Side-chain requirements of a nanobody directed at a VOC family protein

The target was a VOC family protein from Cytophagales.

Target sequence: MVRIISYLTFSGNCKEAMTFYQKCLGGELQIQLVGESPGASALPHSIHRYVLQAELRNGSVEMMATDLVGDDGLKPGNTVSMMIFCKTKKEFNTYFKKLSTGGTIIQPAKKNFWGVWFGTLQDRYGNYWLLQFS

Starting nanobody, numbered sequentially rather than by an antibody scheme: EVQLVESGGGLVQPGGSLTLSCAASGFTISTNIMAWYRQAPGKKRELVAGILNKGIIFYADSVKGRFTISRDNAKNSVYLQMNSLRAEDTAVYYCAAYIVNTIRAKLRLDYWGQGTLVTVSS

The predicted pose of the binder on its target:
Amino acid sequence: MVRIISYLTFSGNCKEAMTFYQKCLGGELQIQLVGESPGASALPHSIHRYVLQAELRNGSVEMMATDLVGDDGLKPGNTVSMMIFCKTKKEFNTYFKKLSTGGTIIQPAKKNFWGVWFGTLQDRYGNYWLLQFS
Amino acid sequence: EVQLVESGGGLVQPGGSLTLSCAASGFTISTNIMAWYRQAPGKKRELVAGILNKGIIFYADSVKGRFTISRDNAKNSVYLQMNSLRAEDTAVYYCAAYIVNTIRAKLRLDYWGQGTLVTVSS
Repeated sequence: MVRIISYLTFSGNCKEAMTFYQKCLGGELQIQLVGESPGASALPHSIHRYVLQAELRNGSVEMMATDLVGDDGLKPGNTVSMMIFCKTKKEFNTYFKKLSTGGTIIQPAKKNFWGVWFGTLQDRYGNYWLLQFS
Repeated sequence: EVQLVESGGGLVQPGGSLTLSCAASGFTISTNIMAWYRQAPGKKRELVAGILNKGIIFYADSVKGRFTISRDNAKNSVYLQMNSLRAEDTAVYYCAAYIVNTIRAKLRLDYWGQGTLVTVSS
């Protein structure tokens, strides 16, 4: 079955960021560092800590990430947001509070005129989130 | 097929400068780790410098501040600018490529050039 998932790029703080997302969303986090690869013994210790690949899974939540950005560097933007359809109001409140910690609330978590709980934020790593509960 | 071809080695006086070049074919250098190694007679091969991208560049302590690694993605080439050369820098210098695959979580040292000799002598 074809799937679309988020694949995030960081510039050296991937382990920190993915650990934060695990604390917010729960799930199993698997991290492979550059230094854990068989080919890494010949590379200096200073780059061993960079994340080659990270993967966070929690049911239908799947996020992957890396620290290995190309020569153009990291160019953050605002054209993509990750949307969470929360199953309960408690889940909505918890995720919104946790994800917004250290970040910026763009639209406060409020019930809209359609009766739907909705809020938007930019997290502490610059990534955008939309949360909904109905 | 992958090939790495070094050039620019030669004889230079202490305090002098040289630029080594490594032309790559058969793969794209911009998405992989490129490195320079050296091996002096009777010594083991040692890392000199490496580059993953403009923000992730590393040097051996013995060359830090004197050597600069760079790459030109349009020419698919890697360079080592060597300044303030010392007799201890005398070695065969090798270009190497680590193939990186972030989707498959793989990193492998796969390719070496033939080497270019640098001699620093009065």

All binding outcomes were judged from predicted structures, so structures and outcomes alike were computed, not measured.

(1) The first mutant carried A105→H in the binder's CDR3, where alanine had rested against target Q53. Swapping in histidine was predicted to give a weaker binder than the starting design, which remained the reference. No reliable pose emerged, so the new contacts were unknown, although the ring may have been too large for the space beside Q53.

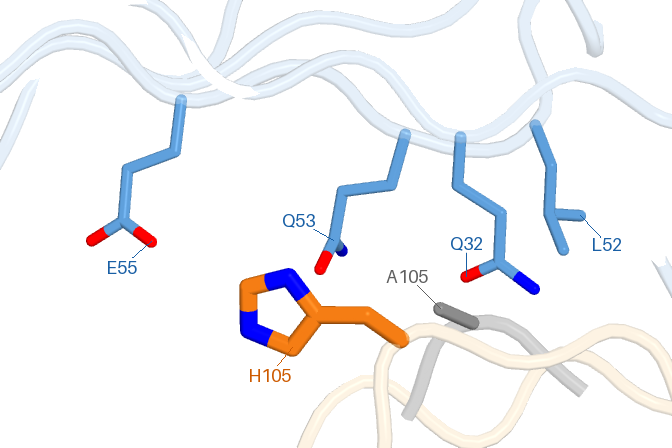
Binder edit A105→H, with the old side chain in gray, the new one in orange, and target Q32, L52, Q53 and E55 in blue. Here and below, any dashes link polar atoms that lie close in one sampled model; only those that persist from model to model count as bonds in the text.

(2) The edit K106→T replaced a CDR3 lysine that only grazed target L52. Predicted affinity increased, and this mutant became the reference. Threonine made equally marginal contact with that leucine, so the contacts did not explain the gain. A shorter, β-branched residue might have steadied the loop, or removing the charge might have helped.

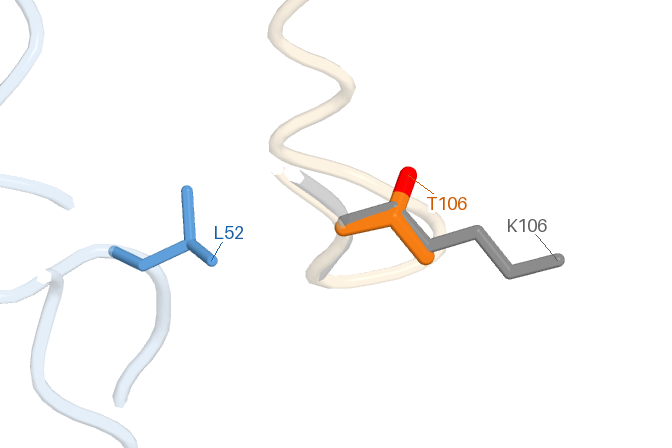
Binder edit K106→T beside target L52.

(3) Two CDR2 edits, I56→L and F58→L, were made together. Binder I56 had lain against target I47 and Y50, and binder F58 against target L43, P44 and I47. The mutant was predicted to bind about as well as the reference and was not carried forward. L56 kept both partners, while L58 kept P44 and I47 but lost L43. Elsewhere, binder S30 and N53 gained contacts with target D71 and G73, and binder T102 lost target L68. This largely apolar patch apparently tolerated other hydrophobic side chains, though opposing effects could have cancelled.

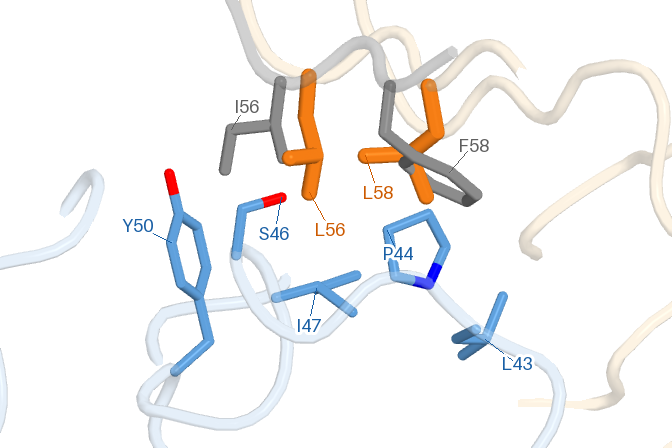
Binder edits I56→L and F58→L with target L43, P44, I47 and Y50.

(4) In CDR3, I103→M altered a residue that packed against target Y7 and hydrogen-bonded through its backbone to target Q53. The exchange was expected to weaken binding, and isoleucine was retained. The mutant could not be placed on the target with confidence. Methionine is also hydrophobic but is more flexible, so the branched shape of isoleucine may have mattered.

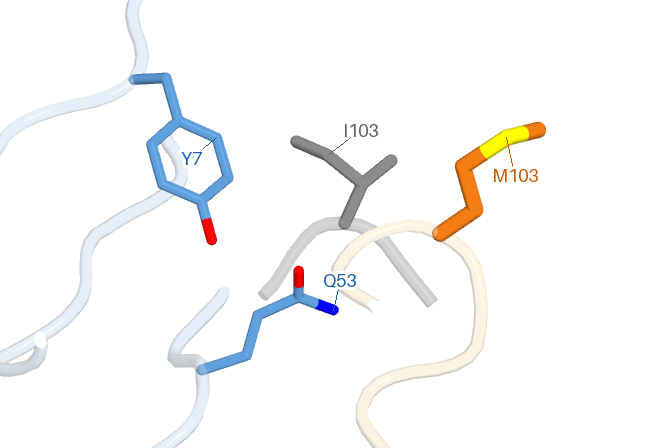
Binder edit I103→M near target Y7 and Q53.

(5) The edit A105→V again replaced the CDR3 alanine, which in the current reference touched target Q53 and formed a backbone hydrogen bond with target Q32. Computed affinity decreased, leaving the reference unchanged. The pose was too uncertain for contacts to be assigned. Since histidine and valine differ in polarity but both exceed alanine in size, limited room was a plausible common cause.

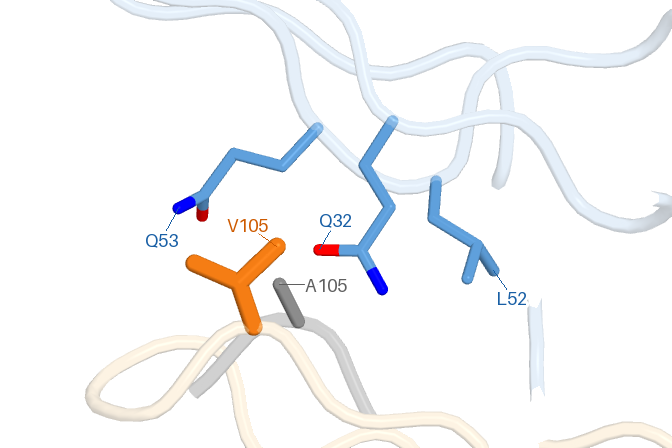
Binder edit A105→V with target Q32, L52 and Q53.

(6) This mutant combined T31→S in CDR1, where threonine had no persistent target contact, with Y98→F in CDR3, where tyrosine lay against target L43. It was predicted to bind better than the reference, and both edits were carried forward. S31 still lacked a stable contact, whereas F98 reached target A42 as well as L43. Binder Y37 and S30 gained hydrogen bonds to the backbones of target A42 and D71, respectively, and binder N53 met target G73, although binder T102 lost target L68. Removing the hydroxyl may have suited the apolar surface, but neither edit was tested alone.

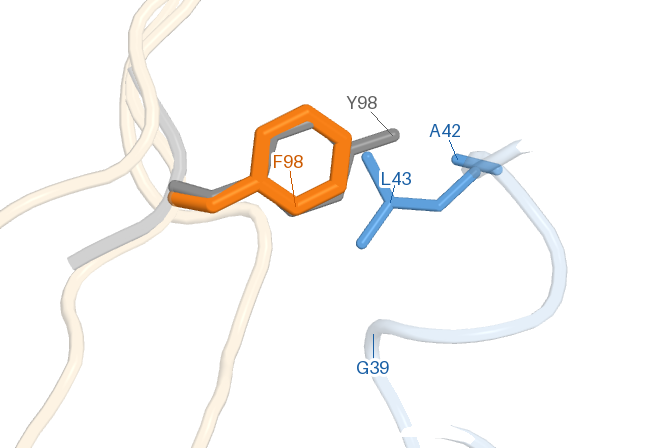
Binder edit Y98→F with target G39, A42 and L43.

(7) The CDR1 edit I33→F enlarged a side chain in contact with target L43. Introducing phenylalanine left a binder modelled as weaker, and the edit was dropped. The ring touched target I47 in addition to L43, and binder A105 gained target L52, while binder N53 parted from target G73. These changes offered no clear explanation, though the ring may have crowded its neighbours.

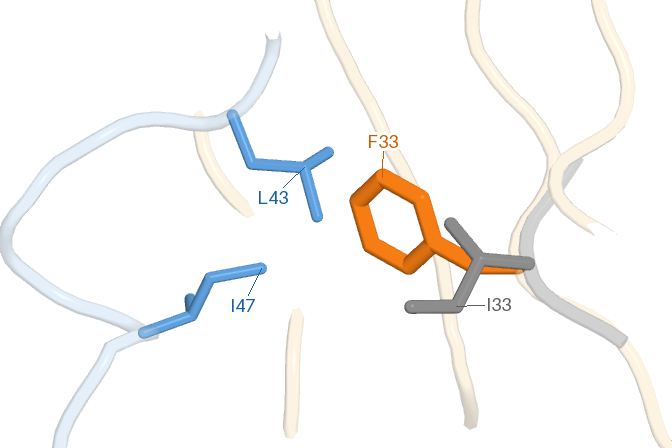
Binder edit I33→F beside target L43 and I47.

(8) The edit L109→W replaced a CDR3 leucine that only brushed target G39 and A42. Predicted affinity fell sharply, and the reference stood. Tryptophan hydrogen-bonded to the backbone of target A42 and packed against L43, and binder N53 and L107 also acquired contacts. However, binder L47, F58 and N53 lost their packing against target P44, L43 and G73, respectively. The indole may therefore have made its contacts at the expense of better ones.

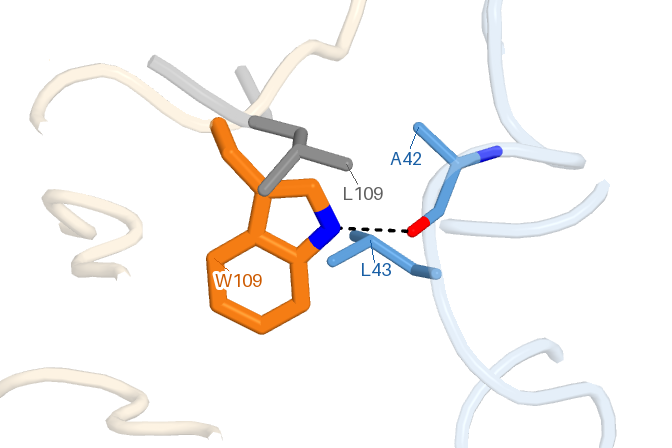
Binder edit L109→W beside target A42 and L43.

(9) With F98→W, a larger ring replaced the CDR3 phenylalanine that covered target A42 and L43. The mutant was predicted to be a better binder and became the reference. W98 kept both contacts and extended to target G39. Binder Y37 now packed against target A42, binder L107 exchanged its contacts with target G39 for S37 and L52, and binder I33 lost target L43. Glycine and alanine leave the backbone exposed, and a broad, flat indole probably covered such a surface more fully.

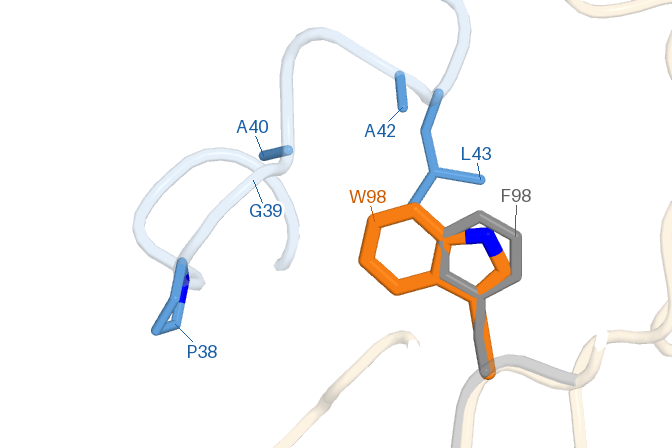
Binder edit F98→W with target P38, G39, A40, A42 and L43.

(10) The edit L107→E put a carboxylate where the CDR3 leucine had nestled against target V34, S37 and L52. Swapping in glutamate was predicted to give a far weaker binder, so leucine was kept. E107 held no lasting contact, and the nanobody shifted on the target. Contacts formed elsewhere, but binder Y37 lost its hydrogen bond to target A42 and binder L52 left target L68. The cost of burying a charge in a mostly hydrophobic site was the likely cause.

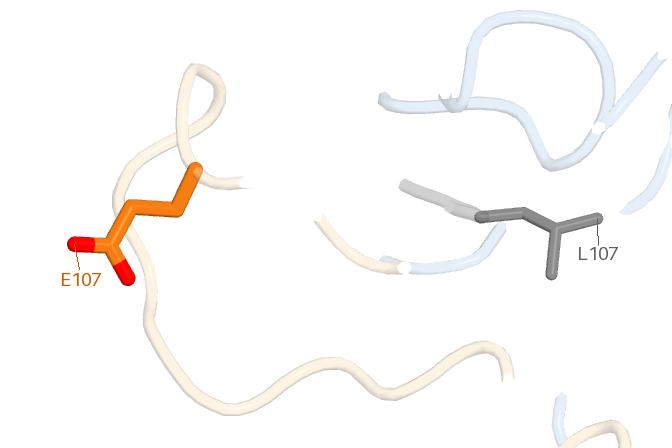
Binder edit L107→E, with the old binder superposed on the new pose and no target residue near enough to draw.

(11) The edit W98→V substituted a small branched residue for the indole spanning target G39, A42 and L43. Modelled affinity decreased greatly, and tryptophan was retained. Valine scarcely reached L43, and binder Y37 no longer packed against target A42, although binder I33 and A105 picked up target L43 and L52. Together with the gain from phenylalanine to tryptophan, this suggested that position 98 needed a broad surface as well as hydrophobicity.

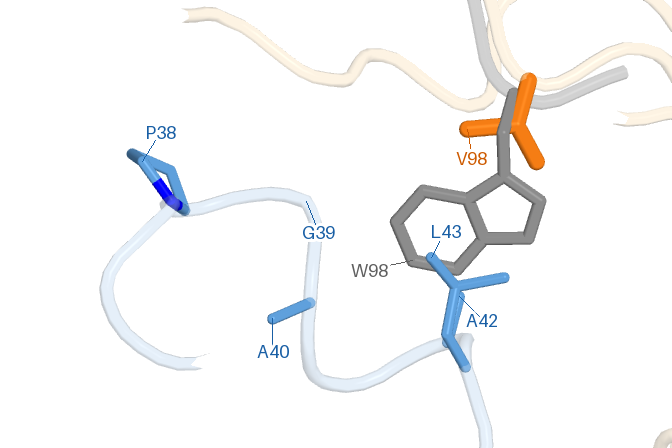
Binder edit W98→V with target P38, G39, A40, A42 and L43.

(12) In the binder's CDR2, L52→R replaced a leucine lying against target L68. This mutant was expected to bind more poorly than the reference and was set aside. Arginine preserved the packing and added hydrogen bonds to the backbones of target L68 and V69. Binder N53 traded its contact with target G73 for a hydrogen bond to G70, and binder T102 replaced V100 against target L68. The added bonds may not have repaid the cost of stripping water from a charged group.

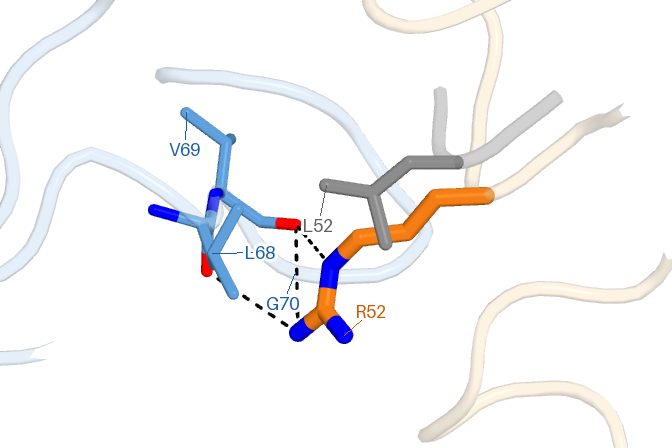
Binder edit L52→R with target L68, V69 and G70.

(13) The edit L52→W placed an aromatic residue at the same binder position, where leucine touched target L68. The substitution was predicted to weaken binding and was not kept. Tryptophan contacted target V34, Y50, L52 and L68, but binder T102 lost both its backbone hydrogen bond to target Y7 and its packing against target T66. As with arginine, a larger side chain here appeared to disturb the neighbouring CDR3 contacts.

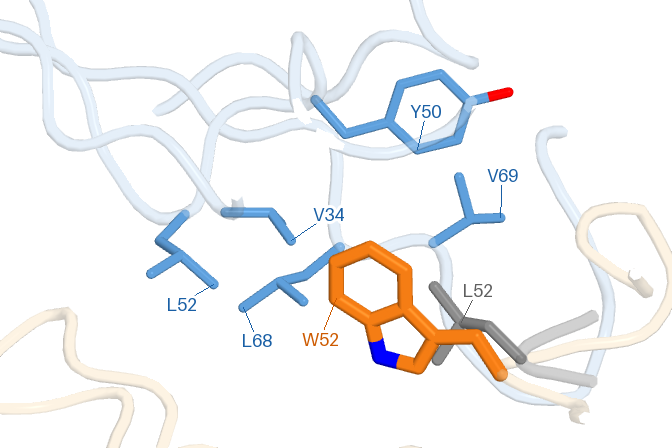
Binder edit L52→W among target V34, Y50, L52 and L68.

(14) The CDR3 edit T102→N changed a threonine that packed against target T66 and made backbone hydrogen bonds to target Y7 and Q53. Computed affinity declined, and the reference was unchanged. Asparagine retained only the bond to Q53, while the adjacent binder I103 lost its contacts with both Y7 and Q53. The β-branched threonine probably helped to hold this stretch of backbone in its binding geometry.

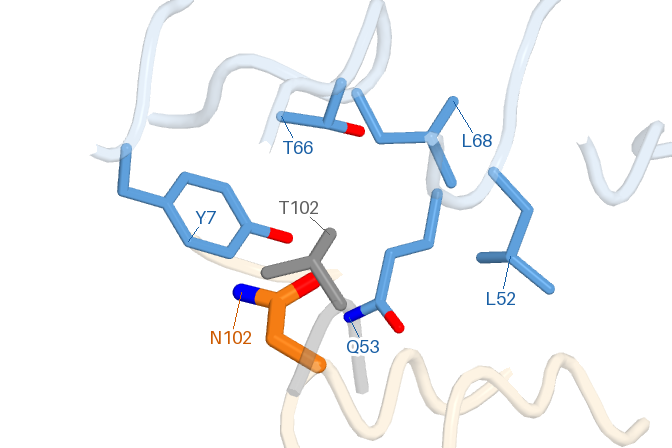
Binder edit T102→N with target Y7, Q53, T66 and L68.

(15) This mutant paired G55→R in CDR2 with V100→F in CDR3. The glycine had no consistent target contact, and the valine rested on target L68. The pair was predicted to bind far more poorly than the reference, and neither edit was kept. R55 hydrogen-bonded to target S11 and F100 touched target L52 and L68, but binder T102 lost target Y7 and T66, and binder N53 lost target G73. Crowding by the ring or loss of glycine's backbone freedom could have been responsible, but the two could not be separated.

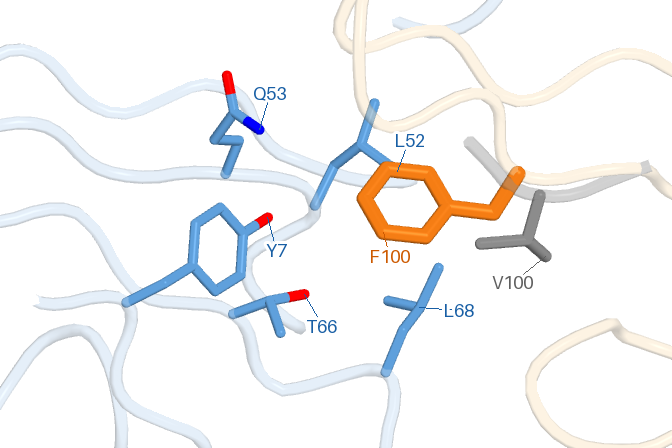
Binder edit V100→F with target Y7, L52, T66 and L68.

(16) The edits I56→V and L107→N shortened the CDR2 residue lying on target Y50 and put a polar amide in place of the leucine against target V34, S37 and L52. Together they left a binder modelled as much weaker, and both were discarded. V56 only skimmed target I47 and Y50, and N107 found no stable partner. The pose moved, costing binder W98 its packing and binder Y37 its hydrogen bond at target A42. The resemblance to L107→E suggested the loss of a hydrophobic anchor, although I56→V may have contributed.

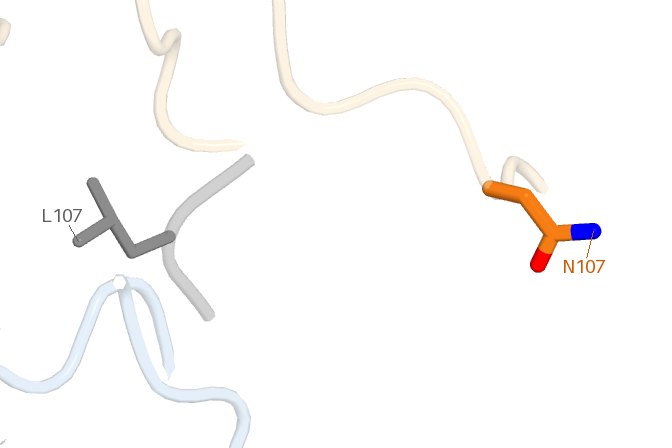
Binder edit L107→N, with the old binder overlaid on the new pose and no target residue close enough to show.

(17) The edits F58→H and L107→P replaced the ring against target L43, P44 and I47 and the leucine against target V34, S37 and L52. Predicted affinity dropped steeply, and the reference was retained. In an altered pose, H58 hydrogen-bonded to the backbone of target S41 and touched A42, L43 and P44, while P107 kept only target L52. The binder's framework residues Y37 and L47 lost their respective contacts with target A42 and P44. A more polar ring, a proline-constrained loop, or both may have unseated the binder.

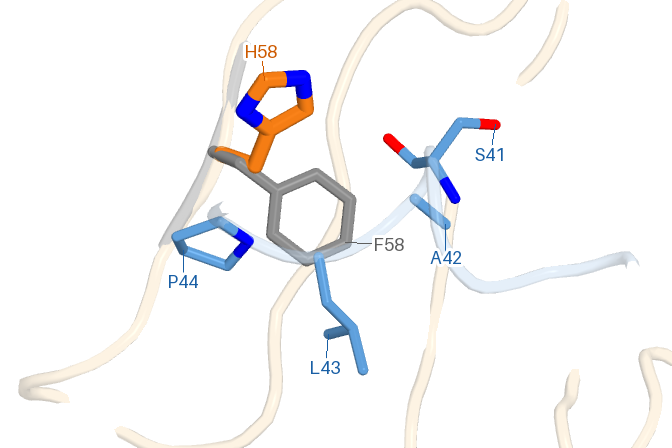
Binder edit F58→H with target S41, A42, L43 and P44.

The best design overall was mutant 9, which differed from the start by T31→S, Y98→W and K106→T. It was predicted to bind far better than the starting nanobody, and its interface was modelled with moderate confidence.

Final sequence: EVQLVESGGGLVQPGGSLTLSCAASGFTISSNIMAWYRQAPGKKRELVAGILNKGIIFYADSVKGRFTISRDNAKNSVYLQMNSLRAEDTAVYYCAAWIVNTIRATLRLDYWGQGTLVTVSS

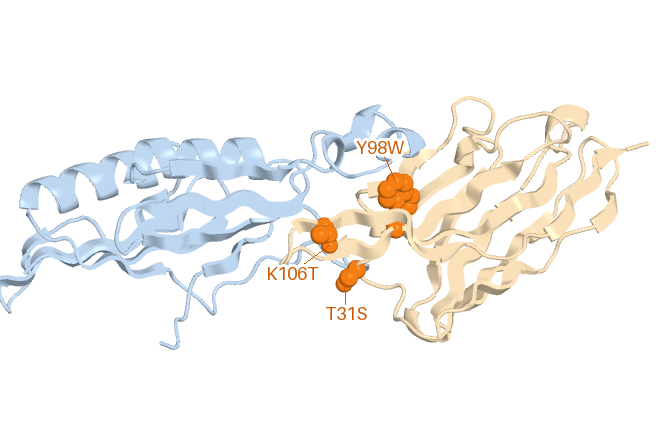
The final complex, with the target in pale blue, the binder in pale orange, and the side chains that differ from the start as orange spheres.

The predictions favored a mainly hydrophobic interface of closely fitted side chains. The clearest preferences were for a broad aromatic at binder position 98, over target G39, A42 and L43, and for leucine at 107, against target V34, S37 and L52. Binder positions 56 and 58 covered target L43, P44, I47 and Y50 with apolar residues and tolerated a pair of leucines. Beside target L68, the predictions favored the moderate size of binder L52 and, less certainly, V100. Near target Y7, Q53 and T66, they favored the binder's β-branched T102 and I103 and its small A105, while threonine was preferred to lysine at 106. Polar contacts from binder Y37 and N53 to the target backbone, and from binder R71 and N73 to target D71, also featured in the interface but were not tested by edits.

The changes to avoid, by these predictions, were charge at binder positions 52 and 107, a small residue at 98, and extra bulk at 33, 52, 105 and 109. Added contacts did not by themselves raise predicted affinity, particularly where they displaced existing packing or backbone hydrogen bonds.